# Reading a nanobody interface on the FMN reductase RutF

The nanobody in this series covers a mixed surface of helices, strands and loops on the FMN reductase (NADH) RutF from Alphaproteobacteria.

Target sequence: MNMSHTSFTAAGPDEFRMGMRRLAAAVNVISTESDGELYGMLATAVCSVSAEPPTLLVCVNKSASACGPIAESKRFCVNVLSEKQQDLANQFLNVESTRRLDLCNWTRLATGAPAIEGSLVSFDCEVDQVIMSGTHAIFIGRVVVASLPEAASPLLYFDGAYSGMSAVA

Starting nanobody: EVKLVESGGGLVQPGGSLRLSCAASGFTSTIWDMGWYRQTPGKQRDLVADIWIGGRTNYGDSVKGRFTISRDNTKNTVYLQMNSLKPEDTAVYYCAADVYSGGPIIYWGQGTQVTVSS

The predicted pose of the binder on its target:
Amino acid sequence: MNMSHTSFTAAGPDEFRMGMRRLAAAVNVISTESDGELYGMLATAVCSVSAEPPTLLVCVNKSASACGPIAESKRFCVNVLSEKQQDLANQFLNVESTRRLDLCNWTRLATGAPAIEGSLVSFDCEVDQVIMSGTHAIFIGRVVVASLPEAASPLLYFDGAYSGMSAVA
Amino acid sequence: EVKLVESGGGLVQPGGSLRLSCAASGFTSTIWDMGWYRQTPGKQRDLVADIWIGGRTNYGDSVKGRFTISRDNTKNTVYLQMNSLKPEDTAVYYCAADVYSGGPIIYWGQGTQVTVSS
Repeated sequence: MNMSHTSFTAAGPDEFRMGMRRLAAAVNVISTESDGELYGMLATAVCSVSAEPPTLLVCVNKSASACGPIAESKRFCVNVLSEKQQDLANQFLNVESTRRLDLCNWTRLATGAPAIEGSLVSFDCEVDQVIMSGTHAIFIGRVVVASLPEAASPLLYFDGAYSGMSAVA
Repeated sequence: EVKLVESGGGLVQPGGSLRLSCAASGFTSTIWDMGWYRQTPGKQRDLVADIWIGGRTNYGDSVKGRFTISRDNTKNTVYLQMNSLKPEDTAVYYCAADVYSGGPIIYWGQGTQVTVSS
């Protein structure tokens, strides 16, 4: 028992990691432009905040190469990937941050942040607020424009692996 | 940028040993776990062993007692000592890293071939 309290045991990194692998999430690319350079990063830490006004958040490690650019430009796009974009997601890990958008077709939406073609949806955001929490910045983004092409199946991350959807019978 | 480089694969006789290494470079984010998966043609990748940031290790049933995983967090490097190798251990071995940057996400190396043949 050593350090147990009556009601709670402190979560260590392993317990937290084990739990977070069970929180299935869509795989996203967070993209921005700052000082003429395009940045992109993979992320699963995206959450709806409010519908009125349309608001979401993303959590980004402060040491990630895209973090500074998002904060400075005050804009970013959340590109929810489709299952057909698994190769794009895999390629992101092998390419320098400023060359990642070379791997795909993209267009600019209202804020000027790049929106990745082929995404399930792209949310074009202005940064409303930045909250620092530990190693991460939480960017609260007001959604200015949403690009919604034909419906497709999402690329998912679950239990240490990329997955697609199956019907639940 | 994140890169996983495997080394140490090769051809070995049954009963022999190999040591695999995987060096992770370009990381600016916490690596939660590192590990090894293996794949034979036509099958999904199976967990061989992983070691988590807190030191917990997990092994596939077929390798327990024969394989040992270890990790040097200061070098972001994971090692797999494979002893008492059997022909059924023949596979491509992939390094994997679960990285927390914008939430958890897994990265894979390119793989290294291990062949155990008499």

All structures and binding outcomes here are predictions, with no affinity measurements behind them. Each step alters the current lead, meaning the best design so far. Numbering is sequential along each chain, and residues belong to the binder unless marked as the target's.

## 1. D98->S

Problem: What does D98->S in CDR3 do?

Solution: Predicted binding is about the same, and the start remains the lead. D98 only grazes target R17, R21 and Y157, and serine has no steady partner. I106 gains contacts with target A161 and Y162, perhaps offsetting those CDR2 loses with target P13 and D14.

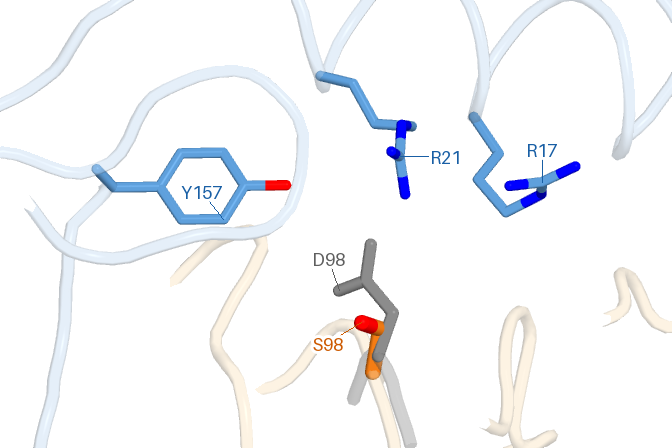
D98->S near target R17, R21 and Y157, with the old side chain gray, the new one orange and target residues blue. Dashes in these pictures mark polar contacts in a single prediction; the description keeps to bonds found in a majority of the models.

## 2. P104->E

Problem: How does P104->E in CDR3 fare?

Solution: It is predicted to weaken binding and is dropped. Proline rests against target Y157 while its backbone hydrogen-bonds to target T44. The variant cannot be placed reliably, possibly because glutamate lacks the rigid, nonpolar ring.

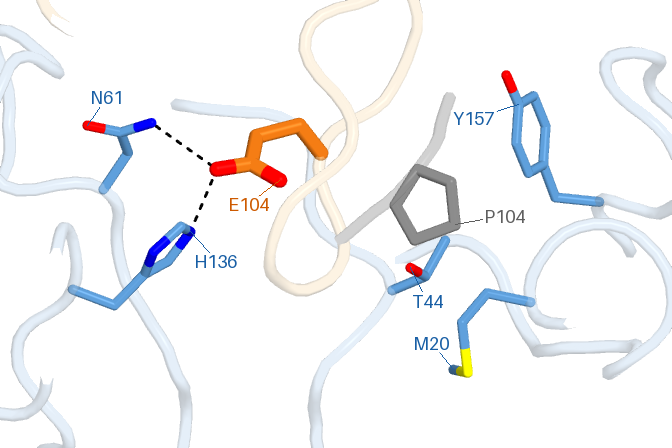
P104->E with target M20, T44 and Y157.

## 3. S101->D

Problem: What follows from S101->D in CDR3?

Solution: The change is predicted to strengthen binding and gives a new lead. Aspartate keeps serine's backbone hydrogen bonds to target N61 and H136. It adds a side-chain hydrogen bond to target N61 and close contact with target N61 and A64, which probably explains the gain. Elsewhere, V2 meets target L93.

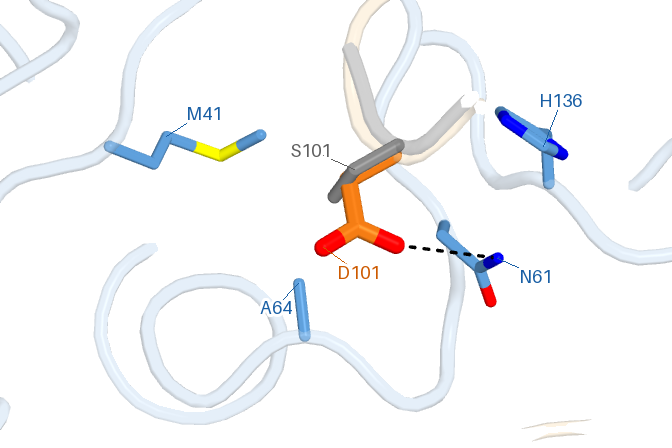
S101->D with target N61, A64 and H136.

## 4. Y100->T

Problem: How does Y100->T in CDR3 compare with the current lead?

Solution: It scores far below, so tyrosine stays. Y100 lies against target F16 and hydrogen-bonds through its backbone to target H136. Threonine is probably too short to replace the ring, though the variant's placement is uncertain.

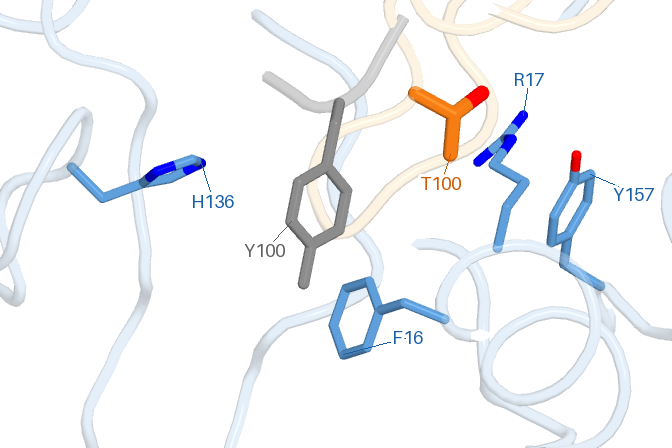
Y100->T with target F16, R17 and H136.

## 5. D33->W and G103->S

Problem: What happens when D33->W in CDR1 accompanies G103->S in CDR3?

Solution: The design is far less likely to bind, by the model, and is set aside. D33 forms salt bridges with target R17 and R21, while G103 only brushes target T44 and A45. Losing the charge pairing is a plausible cause, but no dependable structure emerges and neither change is tested alone.

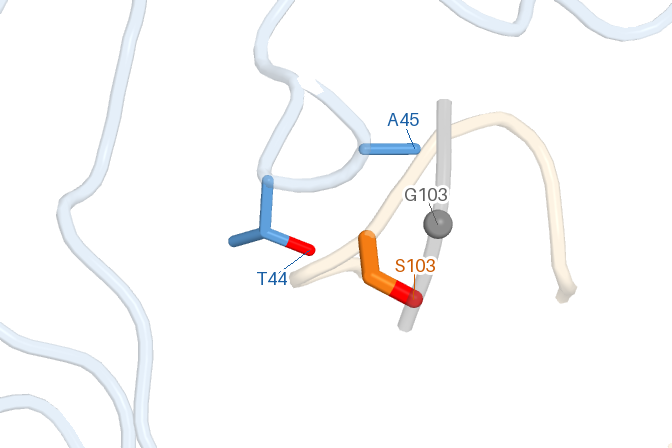
G103->S with target T44 and A45.

## 6. Y107->I

Problem: What is the effect of Y107->I in CDR3?

Solution: It scores about level with the current lead, which keeps tyrosine. Y107 touches target L42 and L93, and isoleucine retains only the latter. A new backbone hydrogen bond from W108 to target N94 may compensate.

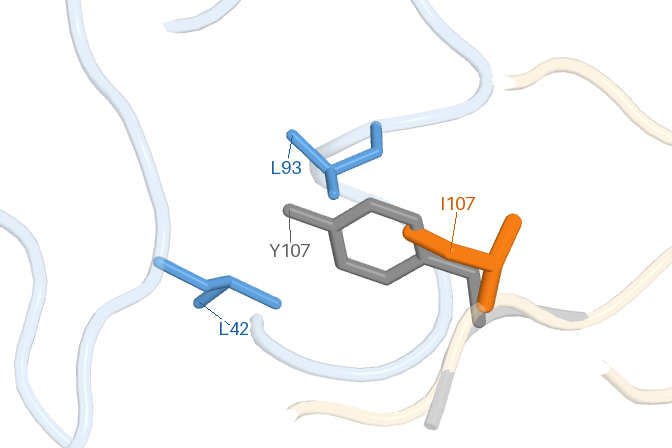
Y107->I with target L42 and L93.

## 7. I53->V and G102->V

Problem: How do I53->V in CDR2 and G102->V in CDR3 fare together?

Solution: They are predicted to impair binding, and neither is kept. I53 hardly reaches target D14, whereas G102 forms backbone-to-backbone hydrogen bonds with target T44 and A45. Valine may crowd that close approach, but the variant's binding mode is unresolved and the two effects cannot be separated.

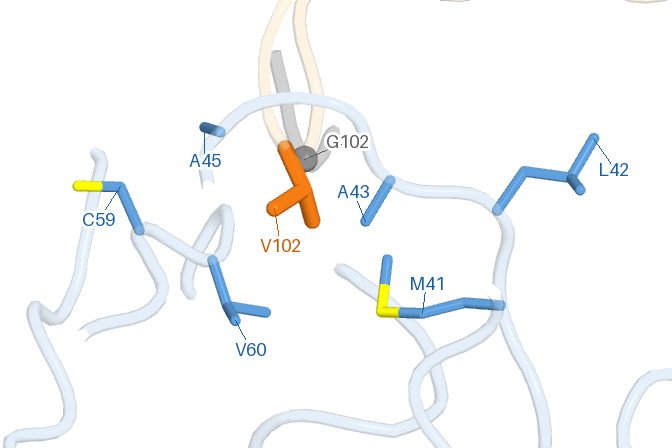
G102->V with target A43, A45 and C59.

## 8. I105->Q

Problem: What does I105->Q in CDR3 do?

Solution: It scores below the current lead and is discarded. Isoleucine nestles among target V27, L42, T44 and Y162. A polar amide probably suits this largely hydrophobic patch poorly, although the model offers no trustworthy arrangement for it.

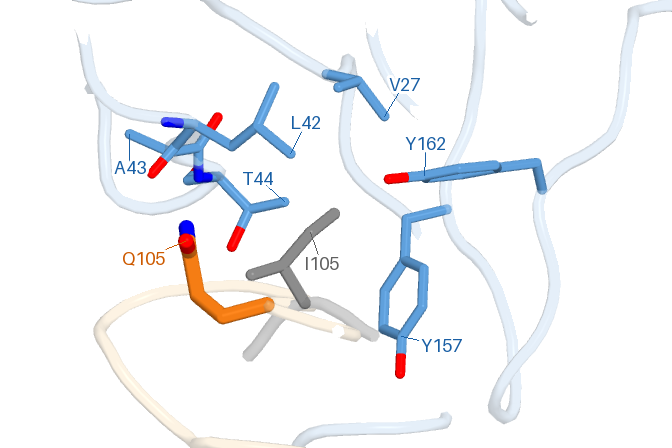
I105->Q laid onto the earlier design's pose, with target V27, L42, T44 and Y162.

## 9. Y100->S

Problem: What comes of Y100->S in CDR3?

Solution: Serine is predicted to weaken binding, so the lead stands. The variant has no reliable placement. Like threonine, serine offers a hydroxyl without a ring, suggesting that tyrosine's value lies in its aromatic contact with target F16.

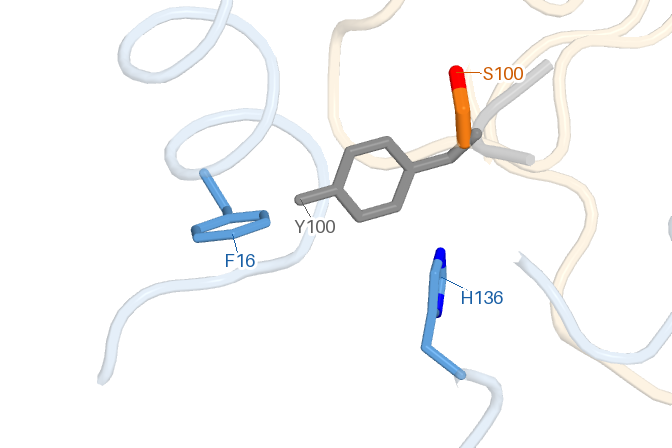
Y100->S with target F16 and H136.

## 10. W52->N and I106->F

Problem: What happens with W52->N in CDR2 plus I106->F in CDR3?

Solution: The pair is predicted to improve binding, and both carry forward. Tryptophan leans on target D14 and M18; asparagine gives up the methionine but hydrogen-bonds to the aspartate. Where I106 touches target Y157, phenylalanine makes a backbone hydrogen bond to it and lies against target R21 and G160. P104 also reaches target R21, although D33 now sits near the like charge of target D14. Either change, or both, could supply the gain.

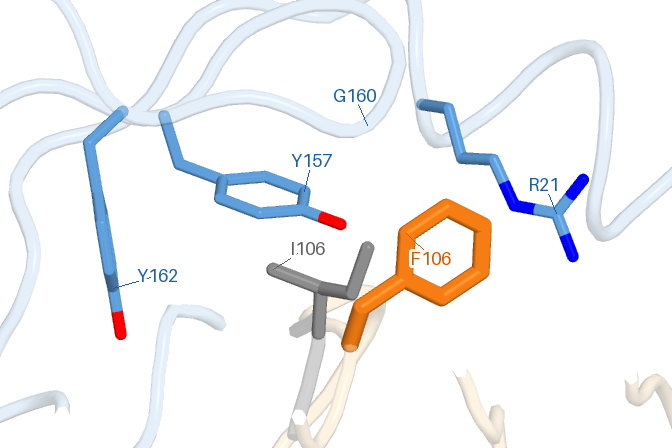
I106->F with target R21, Y157 and G160.

## 11. I105->H

Problem: How does I105->H in CDR3 compare?

Solution: It is predicted to impair binding severely and is not kept. In the current lead, I105 contacts target V27, L42, T44, Y157 and Y162. The variant's contacts are uncertain, but a flat, polar ring plausibly mismatches this pocket.

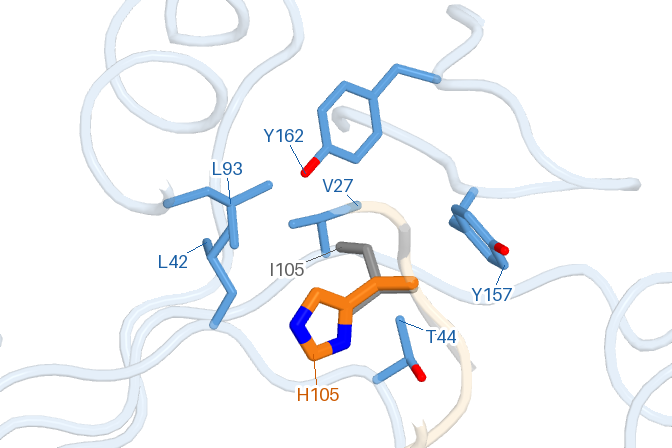
I105->H with target V27, L42, Y157 and Y162.

## 12. I105->Y

Problem: What about I105->Y at the same site?

Solution: Tyrosine scores far below the current lead, so isoleucine remains. No convincing complex emerges. The ring may be too large for the space between target L42, Y157 and Y162, which would make shape matter alongside hydrophobicity.

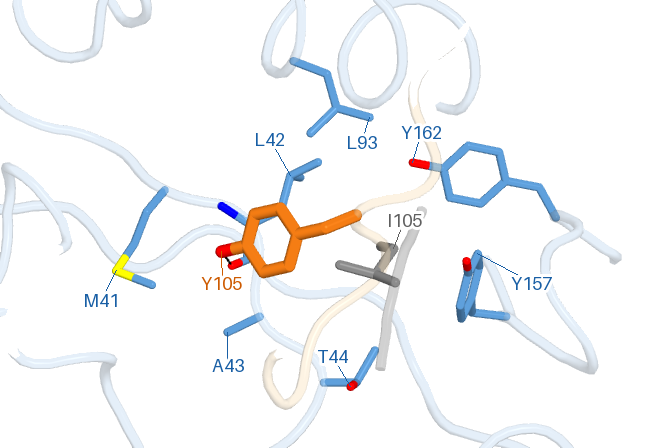
I105->Y with target L42, T44, Y157 and Y162.

## 13. N52->S

Problem: What is the effect of N52->S in CDR2?

Solution: The design is more likely to bind, by the model, and becomes the lead. Serine keeps the hydrogen bond to target D14 without asparagine's packing. V2 and L4 gain contact with target L93, while D98 loses a salt bridge to target R21 and E1 nears the like-charged target E96. The smaller residue may let the nanobody settle differently, but these mixed shifts do not clearly explain the gain.

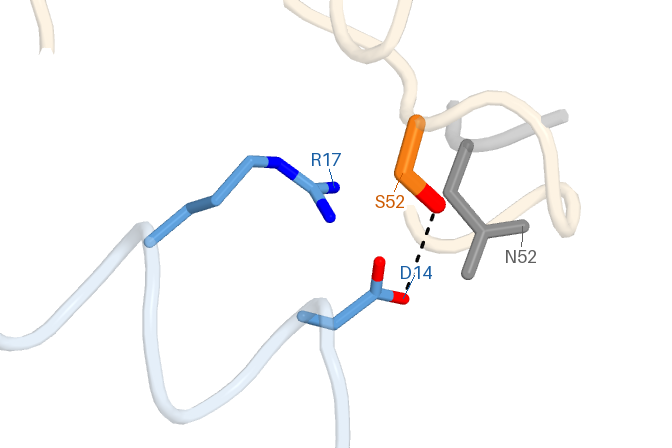
N52->S with target D14 and R17.

## 14. G102->M and G103->L

Problem: How do G102->M and G103->L in CDR3 fare?

Solution: Together they are predicted to weaken binding greatly, and both glycines stay. G102 hydrogen-bonds to the backbone of target T44 and A45, which G103 lightly touches. Bulky side chains may obstruct this fit or restrict the loop's turn, but the variant cannot be positioned with confidence and neither change is isolated.

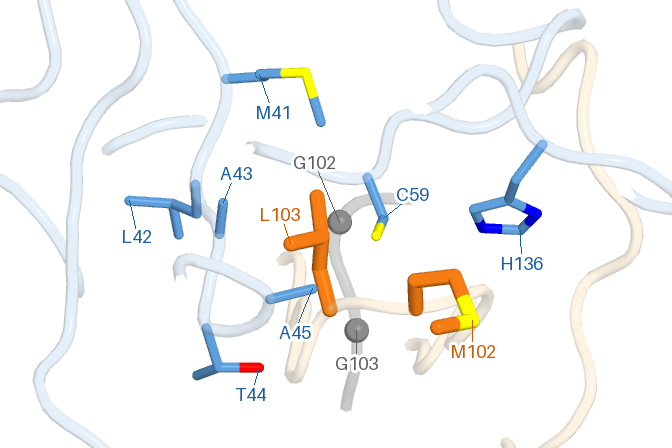
G102->M and G103->L laid onto the earlier design's pose, with target A43, T44 and A45.

## 15. D101->F

Problem: What follows from D101->F in CDR3?

Solution: The variant is less likely to bind, by the model, and is dropped. Phenylalanine preserves the backbone pairing with target N61 and the contact with target N61 and A64, but loses the side-chain hydrogen bond. Serine also lacks that bond, which suggests it underlies aspartate's advantage. F27 also leaves target L93, and T28 loses its hydrogen bond to target S63.

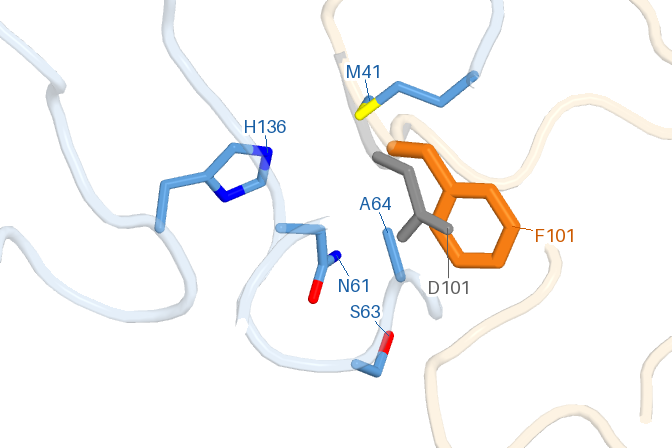
D101->F with target N61, S63 and A64.

## 16. P104->K

Problem: What does P104->K in CDR3 do?

Solution: It scores far below the current lead, so proline stays. Lysine keeps proline's contacts with target M20 and T44, touches target Y157 and hydrogen-bonds to the backbone of target L23, so local contacts do not explain the drop. Farther away, L4 and F27 lose target L93, and Y37 loses its hydrogen bond to target G160. Since glutamate also fares poorly, this position may need rigidity or tolerate charge badly.

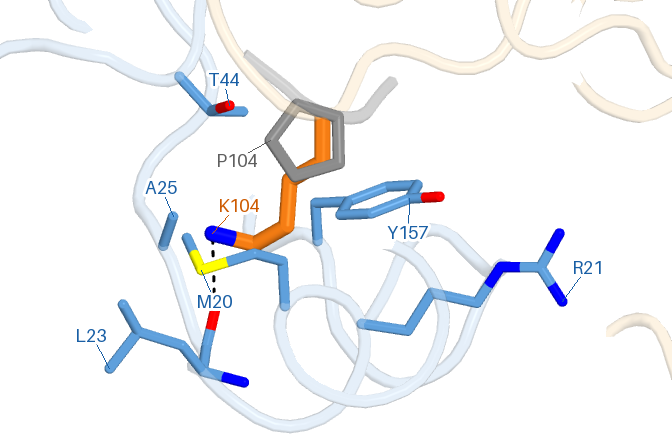
P104->K with target M20, L23, T44 and Y157.

## The resulting design

The best design, from step 13, carries W52->S, S101->D and I106->F. It scores far above the start, and its interface is predicted with moderate confidence.

Final sequence: EVKLVESGGGLVQPGGSLRLSCAASGFTSTIWDMGWYRQTPGKQRDLVADISIGGRTNYGDSVKGRFTISRDNTKNTVYLQMNSLKPEDTAVYYCAADVYDGGPIFYWGQGTQVTVSS

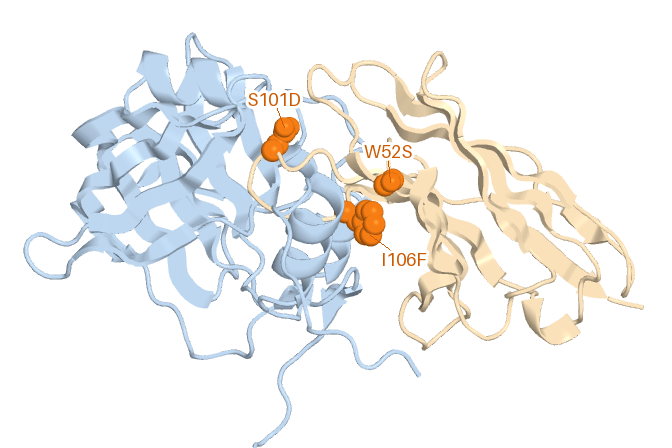
The whole final complex, with the target pale blue, the binder pale orange and side chains that differ from the start as orange spheres.

## What this target wants from a binder

The predictions favor a CDR3 that pairs its backbone with target N61, T44 and A45. Around that pairing they prefer an aromatic ring at 100 against target F16, aspartate at 101 to hydrogen-bond with target N61, proline at 104, and a branched aliphatic residue at 105 in the hydrophobic pocket. Glycines at 102 and 103 and phenylalanine at 106 also appear favored, though only paired changes support them.

Along the target's charged helix, the best model pairs D33 with target R17 and R21, and places a small hydrogen-bond donor at 52 beside target D14. Positions 98 and 107 tolerate the single substitution tried at each.

The predictions argue against small polar residues at 100, phenylalanine at 101, either charge at 104, and polar or aromatic residues at 105. Less certainly, they disfavor added bulk at 102 and 103 and loss of the acid at 33.